# Mutating a nanobody against a gp18 domain protein

The target is the cyanophage baseplate Pam3 plug gp18 domain-containing protein from Leptotrichiaceae.

Target sequence: MRINLDKSLIPLKFTLRVLDENFQLHFKEHKMLINDDELNPIFKSRLYLDIYNEDNKLILKNEKLVYGVPVGLYLSRDKNNNTSTDFPNAYIFPFSNDGIEKEVNFDNLNNTVFIEFIERE

Starting nanobody, numbered sequentially: QVQLVESGGGLVQPGGSLRLSCVDSRSVFDFILMNWYRQAPGKERELVAALALGGFTSYADSVKGRFTISRDNAKNTVYLQMRDLKPEDTAVYYCNLLLARSLRRTPWGQGTQVTVSS

Folding the sequences together gives this model.
Amino acid sequence: MRINLDKSLIPLKFTLRVLDENFQLHFKEHKMLINDDELNPIFKSRLYLDIYNEDNKLILKNEKLVYGVPVGLYLSRDKNNNTSTDFPNAYIFPFSNDGIEKEVNFDNLNNTVFIEFIERE
Amino acid sequence: QVQLVESGGGLVQPGGSLRLSCVDSRSVFDFILMNWYRQAPGKERELVAALALGGFTSYADSVKGRFTISRDNAKNTVYLQMRDLKPEDTAVYYCNLLLARSLRRTPWGQGTQVTVSS
Repeated sequence: MRINLDKSLIPLKFTLRVLDENFQLHFKEHKMLINDDELNPIFKSRLYLDIYNEDNKLILKNEKLVYGVPVGLYLSRDKNNNTSTDFPNAYIFPFSNDGIEKEVNFDNLNNTVFIEFIERE
Repeated sequence: QVQLVESGGGLVQPGGSLRLSCVDSRSVFDFILMNWYRQAPGKERELVAALALGGFTSYADSVKGRFTISRDNAKNTVYLQMRDLKPEDTAVYYCNLLLARSLRRTPWGQGTQVTVSS
């Protein structure tokens, strides 16, 4: 399943419903200057995610979106998926239609790279 | 359809070691996420270890430092190396993949029994 974002609205808030729970996903872009030409600056885009639970509690902060890597991988292990109400019971990760690794950035988002969502159970 | 077969379980004394294997009969793995789960009698299946693309790994706190997840691409095999086994590690162990091409999870196999008893 694919999260349908309007990337023109980043930083944006998106409500994701997982197994009768609502989560707020805050998608953010950070731009990094990669040259020293003040007249023609070149920026590299990186995408980040915050997740809030139904009680508006921050449960994942500033997670970098990495191709094929589910967000919060370490959190889901530390808290046992079945007993943690603070984290979505889903895999949320950037991926492509052809399955070939691509850079995850603003330009690629909704073009060649998409945010996928798969319920765990 | 992909069918995974778990093996390598057995009876072992506390402090012992086992290496579990997970094999796909199609002999080609292309996955996003590779997981080992375990289920003790009367308990829910719990996630033990994960291996994601790019080599990122994650472990349950109860097994961190004792268990190692890995893959052998030449053999299309996923391993769970278990060291310093404890009675609380007694369970049926299952592997499960999130496949890259289909974005689907593999069906649950029969698993492999690990019994740690003094």

All structures and effects on binding here are computed, not measured.

## 1. S58N and Y59H

Would S58N with Y59H, both in CDR2, make predicted binding worse or better?

Result: Neither. Both designs lack a reliable placement on the target, leaving no contacts to compare. The starting nanobody remains the parent.

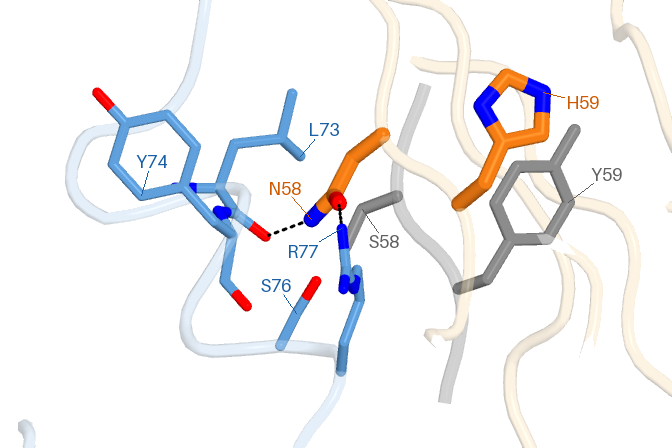
S58N and Y59H near target L73, Y74 and R77, with old side chains gray, new ones orange and target residues blue. The close-ups each come from a single predicted structure, whose polar contacts are dashed; some don't hold up in repeat predictions, and the text doesn't count them.

## 2. L53H and F56V

True or false: L53H with F56V, in CDR2, boosts predicted affinity.

Result: True, it goes up, and a defined interface appears. H53 lies against target Y67, G68 and E101, hydrogen bonding to E101, while V56 meets target V69 and L73. Either mutation could be responsible, and both enter the new parent.

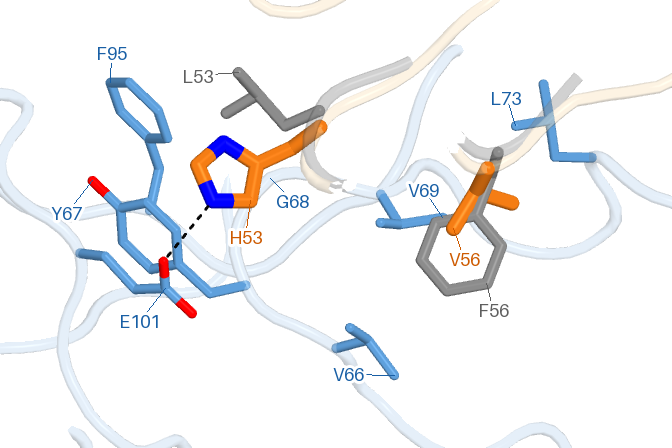
L53H and F56V beside target Y67, G68, V69, L73 and E101.

## 3. L33N and H53D

Is the L33N, H53D variant predicted to outperform the parent at binding?

Result: No, it underperforms badly and cannot be placed confidently. In the parent, CDR1's L33 rests on target P70 and Y91. Asparagine may be too polar there, and D53 may repel target E101.

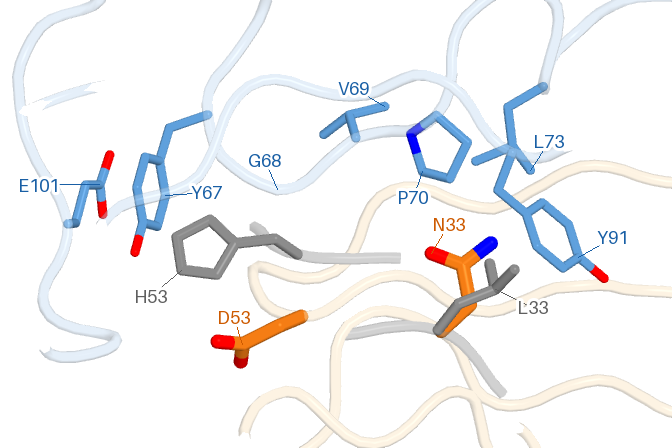
L33N and H53D overlaid on the parent's pose, near target P70, Y91 and E101.

## 4. I32Y and N35L

Would I32Y with N35L, in CDR1, weaken or strengthen modelled binding?

Result: Weaken it greatly, leaving no dependable pose. The parent's I32 fits against target G68, F93 and F95, where tyrosine may be too large. Leucine also cannot reproduce N35's hydrogen bond to target Y91.

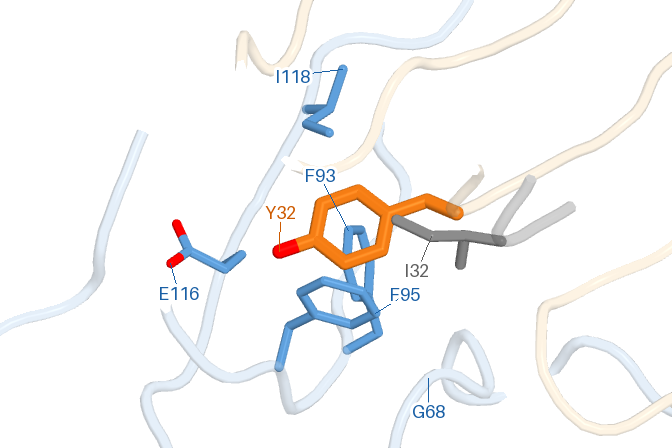
I32Y beside target G68, F93 and F95.

## 5. S58D, L98T and R105K

True or false: combining S58D, L98T and R105K raises expected affinity.

Result: False; it goes down. D58 gains a salt bridge to target R77 but loses serine's hydrogen bond to the target's L73 backbone. In CDR3, T98 keeps target I118 but loses F93, and K105 hydrogen bonds to the target's E119 backbone instead of Y91. Binder I32 also leaves target G68. These losses apparently outweigh the salt bridge.

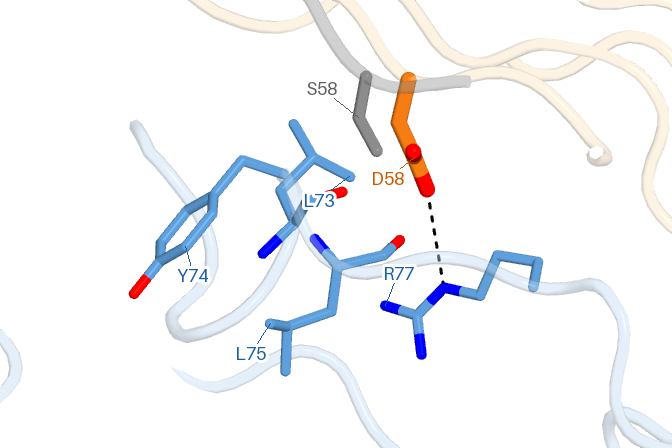
S58D beside target L73, Y74 and R77.

## 6. H53I and V56F

Does the H53I, V56F variant beat the parent in computed binding?

Result: No, it falls far behind, and its placement becomes uncertain. Isoleucine lacks histidine's ring and its hydrogen bond to target E101, while phenylalanine may crowd target V69 and L73.

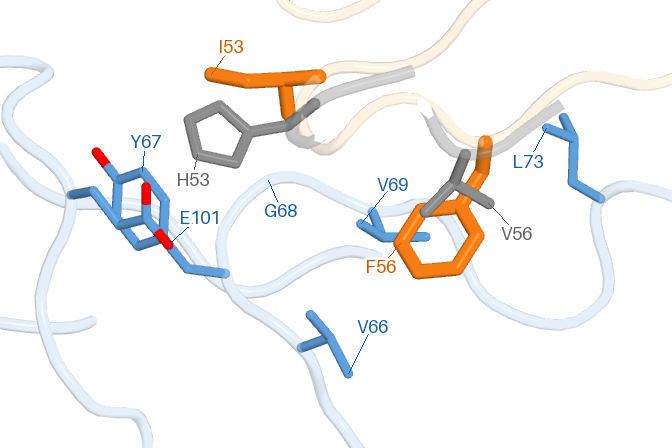
H53I and V56F near target Y67, V69, L73 and E101.

## 7. A52S, S58A and Y59W

Would A52S, S58A and Y59W make the predicted interaction worse or better?

Result: Much worse, with no convincing pose. S52 puts a hydroxyl where alanine touches the target's nonpolar V69, and A58 lacks the hydroxyl that bonds to target L73. W59 adds bulk where tyrosine only grazes target R77. Any of these could contribute.

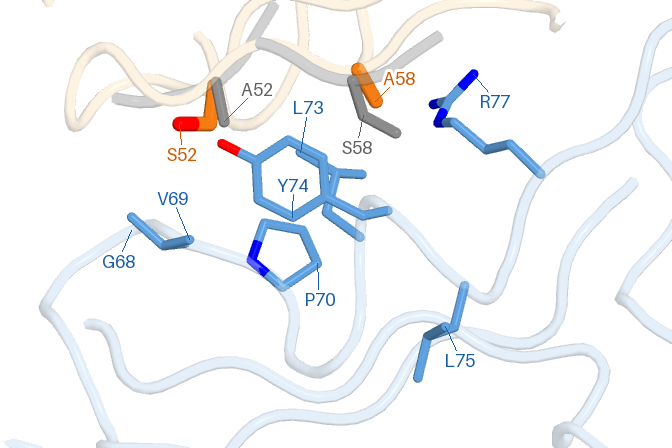
A52S and S58A near target V69 and L73.

## 8. S58R

True or false: S58R alone improves modelled affinity.

Result: False; it drops. Arginine forms a salt bridge with target E63 and touches L73 and Y74, but the hydrogen bond to the L73 backbone disappears. Binder L98 also loses target F93, and binder L103 loses target F95 and E116. Compact serine seems to seat the whole interface better.

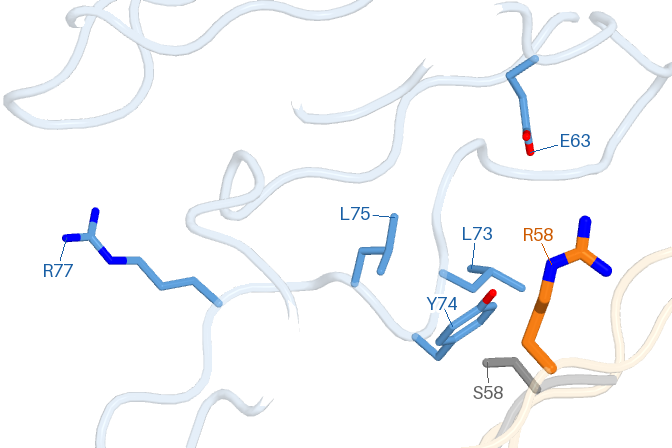
S58R beside target E63, L73 and Y74.

## 9. I32V, L33R and A50S

Should we expect the I32V, L33R, A50S variant to bind better than the parent?

Result: No, it does far worse and has no trustworthy placement. Arginine may bury a charge against target P70 and Y91. Meanwhile, S50 adds polarity where alanine meets target L73, and V32 shortens a side chain facing target F93 and F95.

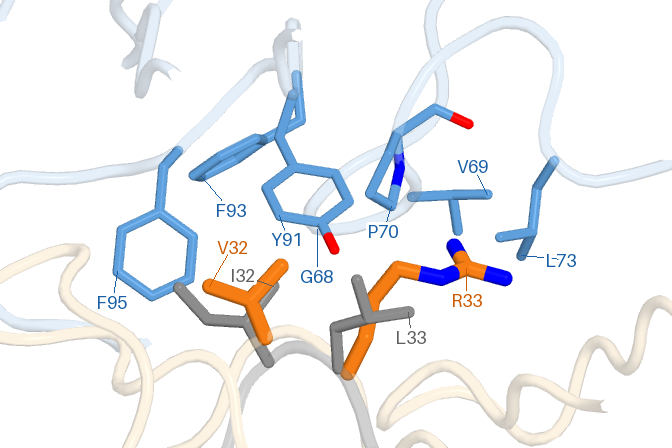
L33R and I32V overlaid on the parent's pose, near target P70, Y91, F93 and F95.

## 10. L33K and Y59L

Would L33K with Y59L hurt or help predicted binding?

Result: Hurt it severely, leaving the pose unresolved. Since the parent's Y59 only brushes target R77, the likelier cause is charged lysine replacing leucine against target P70 and Y91.

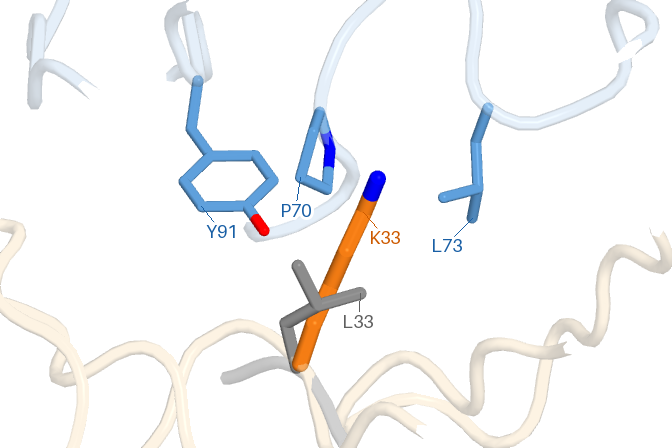
L33K overlaid on the parent's pose, near target P70, L73 and Y91.

## 11. L33A and A50G

True or false: L33A with A50G increases computed affinity.

Result: False; it falls sharply, and no reliable pose remains. Both mutations remove carbon atoms from side chains that cover target P70, Y91 and L73. This patch probably needs filling as well as nonpolar chemistry.

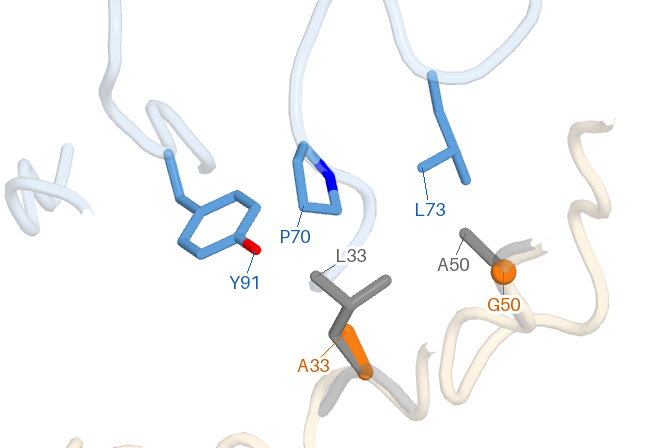
L33A and A50G overlaid on the parent's pose, near target P70, L73 and Y91.

## 12. H53V

Does the H53V variant outperform the parent in modelled binding?

Result: No, it underperforms by a wide margin. This mutation alone makes the placement uncertain. Short, branched valine presumably cannot span target Y67, G68 and E101 as histidine does, and its side chain offers no hydrogen bond.

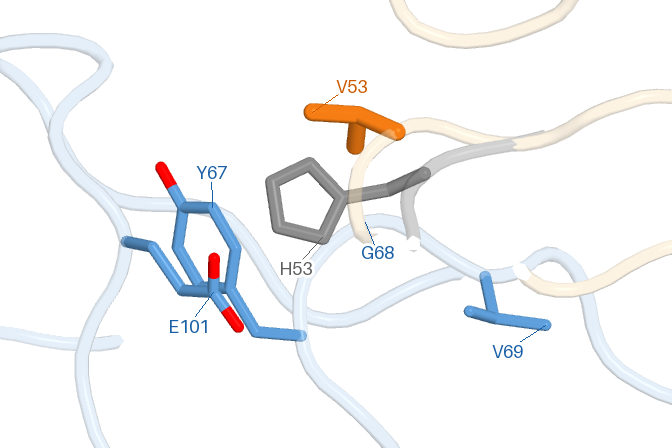
H53V beside target Y67, G68 and E101.

## 13. R105F

Would R105F, in CDR3, make expected binding worse or better?

Result: Better. Arginine's hydrogen bond to target Y91 gives way to phenylalanine packing against Y91 and E121. An aromatic ring seems to suit this tyrosine better than a flexible, charged chain. R105F joins the parent.

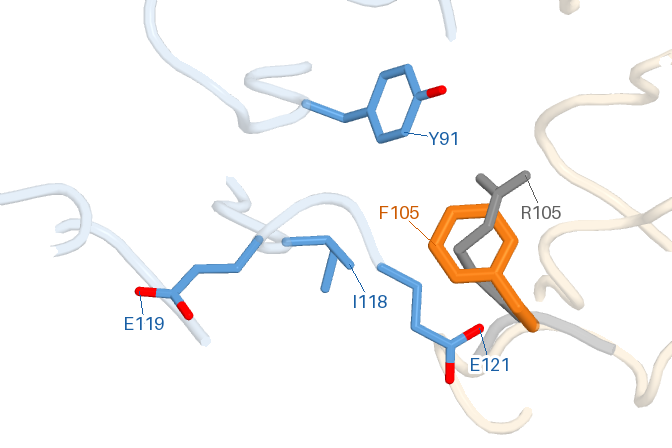
R105F beside target Y91 and E121.

## 14. I32L, V56F and F105L

True or false: I32L, V56F and F105L together lift predicted affinity.

Result: False; it drops steeply. L32 adds target G68, F56 adds target V66, and binder Y37 gains a hydrogen bond to target Y91. However, L105 loses target E121, and H53 stops packing against target E101. These contacts do not readily explain so large a fall.

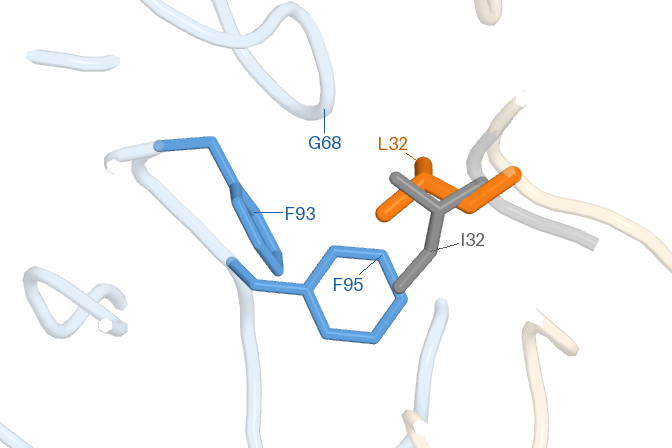
I32L beside target G68, F93 and F95.

## 15. Y59V, L98W and F105H

Is the Y59V, L98W, F105H variant expected to surpass the parent at binding?

Result: No, it underperforms, and the pose shifts. V59 makes no lasting contact, W98 trades target F93 for Y91, and H105 loses target Y91 and only skims E121. Binder V56 gains target L73, but binder H53 and L103 lose packing against target E101 and E116, respectively. Tryptophan's bulk may be displacing the nanobody.

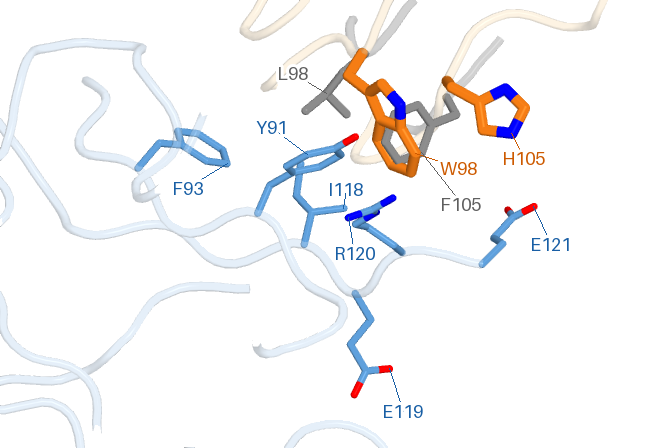
L98W and F105H near target Y91, F93, I118 and E121.

## 16. I32V, R101S and T106V

Would I32V, R101S and T106V weaken or strengthen computed binding?

Result: Strengthen it. V32 keeps target F95 but loses F93, binder position 101 still has no stable contact, and V106 just reaches target E121. Framework Y37 gains a hydrogen bond to target Y91, but variant 14 has that too, so the cause is unclear. All three mutations join the parent.

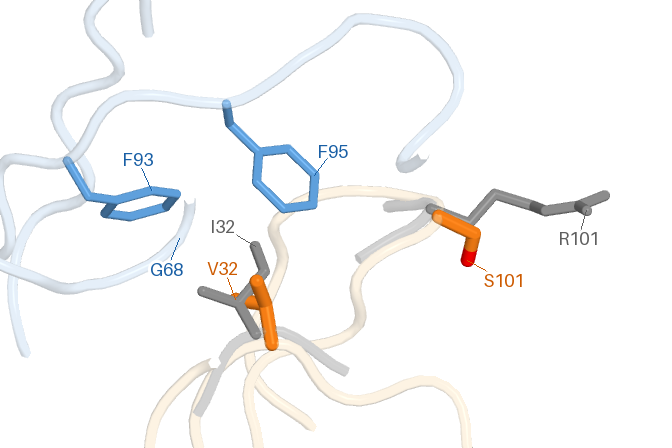
I32V and R101S, shown with target G68, F93 and F95.

## 17. H53F

True or false: H53F boosts predicted affinity.

Result: False; it stays about level. Phenylalanine still covers target Y67, G68 and E101, although the hydrogen bonds to G68 and E101 vanish and binder A52 loses target V69. Given valine's result, a flat ring seems to matter more than those bonds. The parent keeps H53.

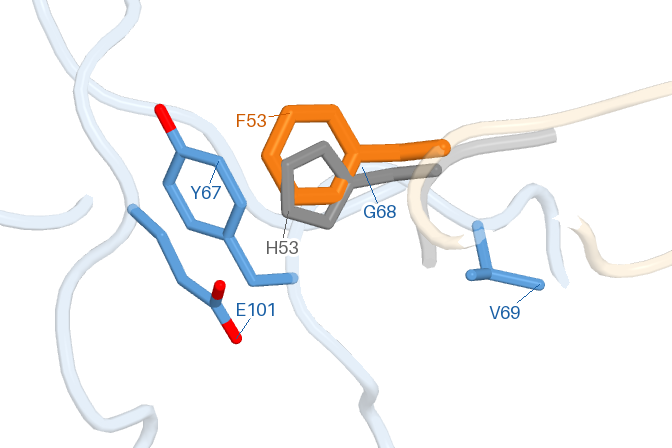
H53F beside target Y67, G68, V69 and E101.

## What this target wants

The best design is variant 16, carrying I32V, L53H, F56V, R101S, R105F and T106V. It is predicted to bind far better than the start, with moderate confidence in its interface.

Final sequence: QVQLVESGGGLVQPGGSLRLSCVDSRSVFDFVLMNWYRQAPGKERELVAALAHGGVTSYADSVKGRFTISRDNAKNTVYLQMRDLKPEDTAVYYCNLLLASSLRFVPWGQGTQVTVSS

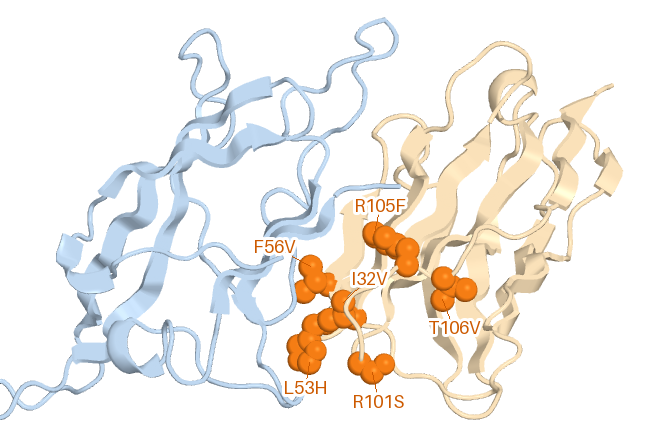
The final complex, with the target pale blue, the binder pale orange and mutated side chains as orange spheres.

Against the target's loops, the predictions favor histidine or phenylalanine at binder position 53, facing target Y67, G68 and E101, and serine at 58, bonding to the target's L73 backbone. The binder's small, nonpolar A50, A52 and V56 cover target V69 and L73.

Against the strands, they favor phenylalanine at 105, beside target Y91. Binder L33 also touches that tyrosine, while binder N35 and Y37 hydrogen bond to it. The binder's hydrophobic V32, L98, A100 and L103 cover target F93, F95 and I118.

The predictions argue against valine at 53 and arginine at 58, even with its salt bridge. On evidence from combined mutations only, they also discourage aspartate at 58, polar, charged or tiny residues at 33, phenylalanine at 56, and threonine or tryptophan at 98.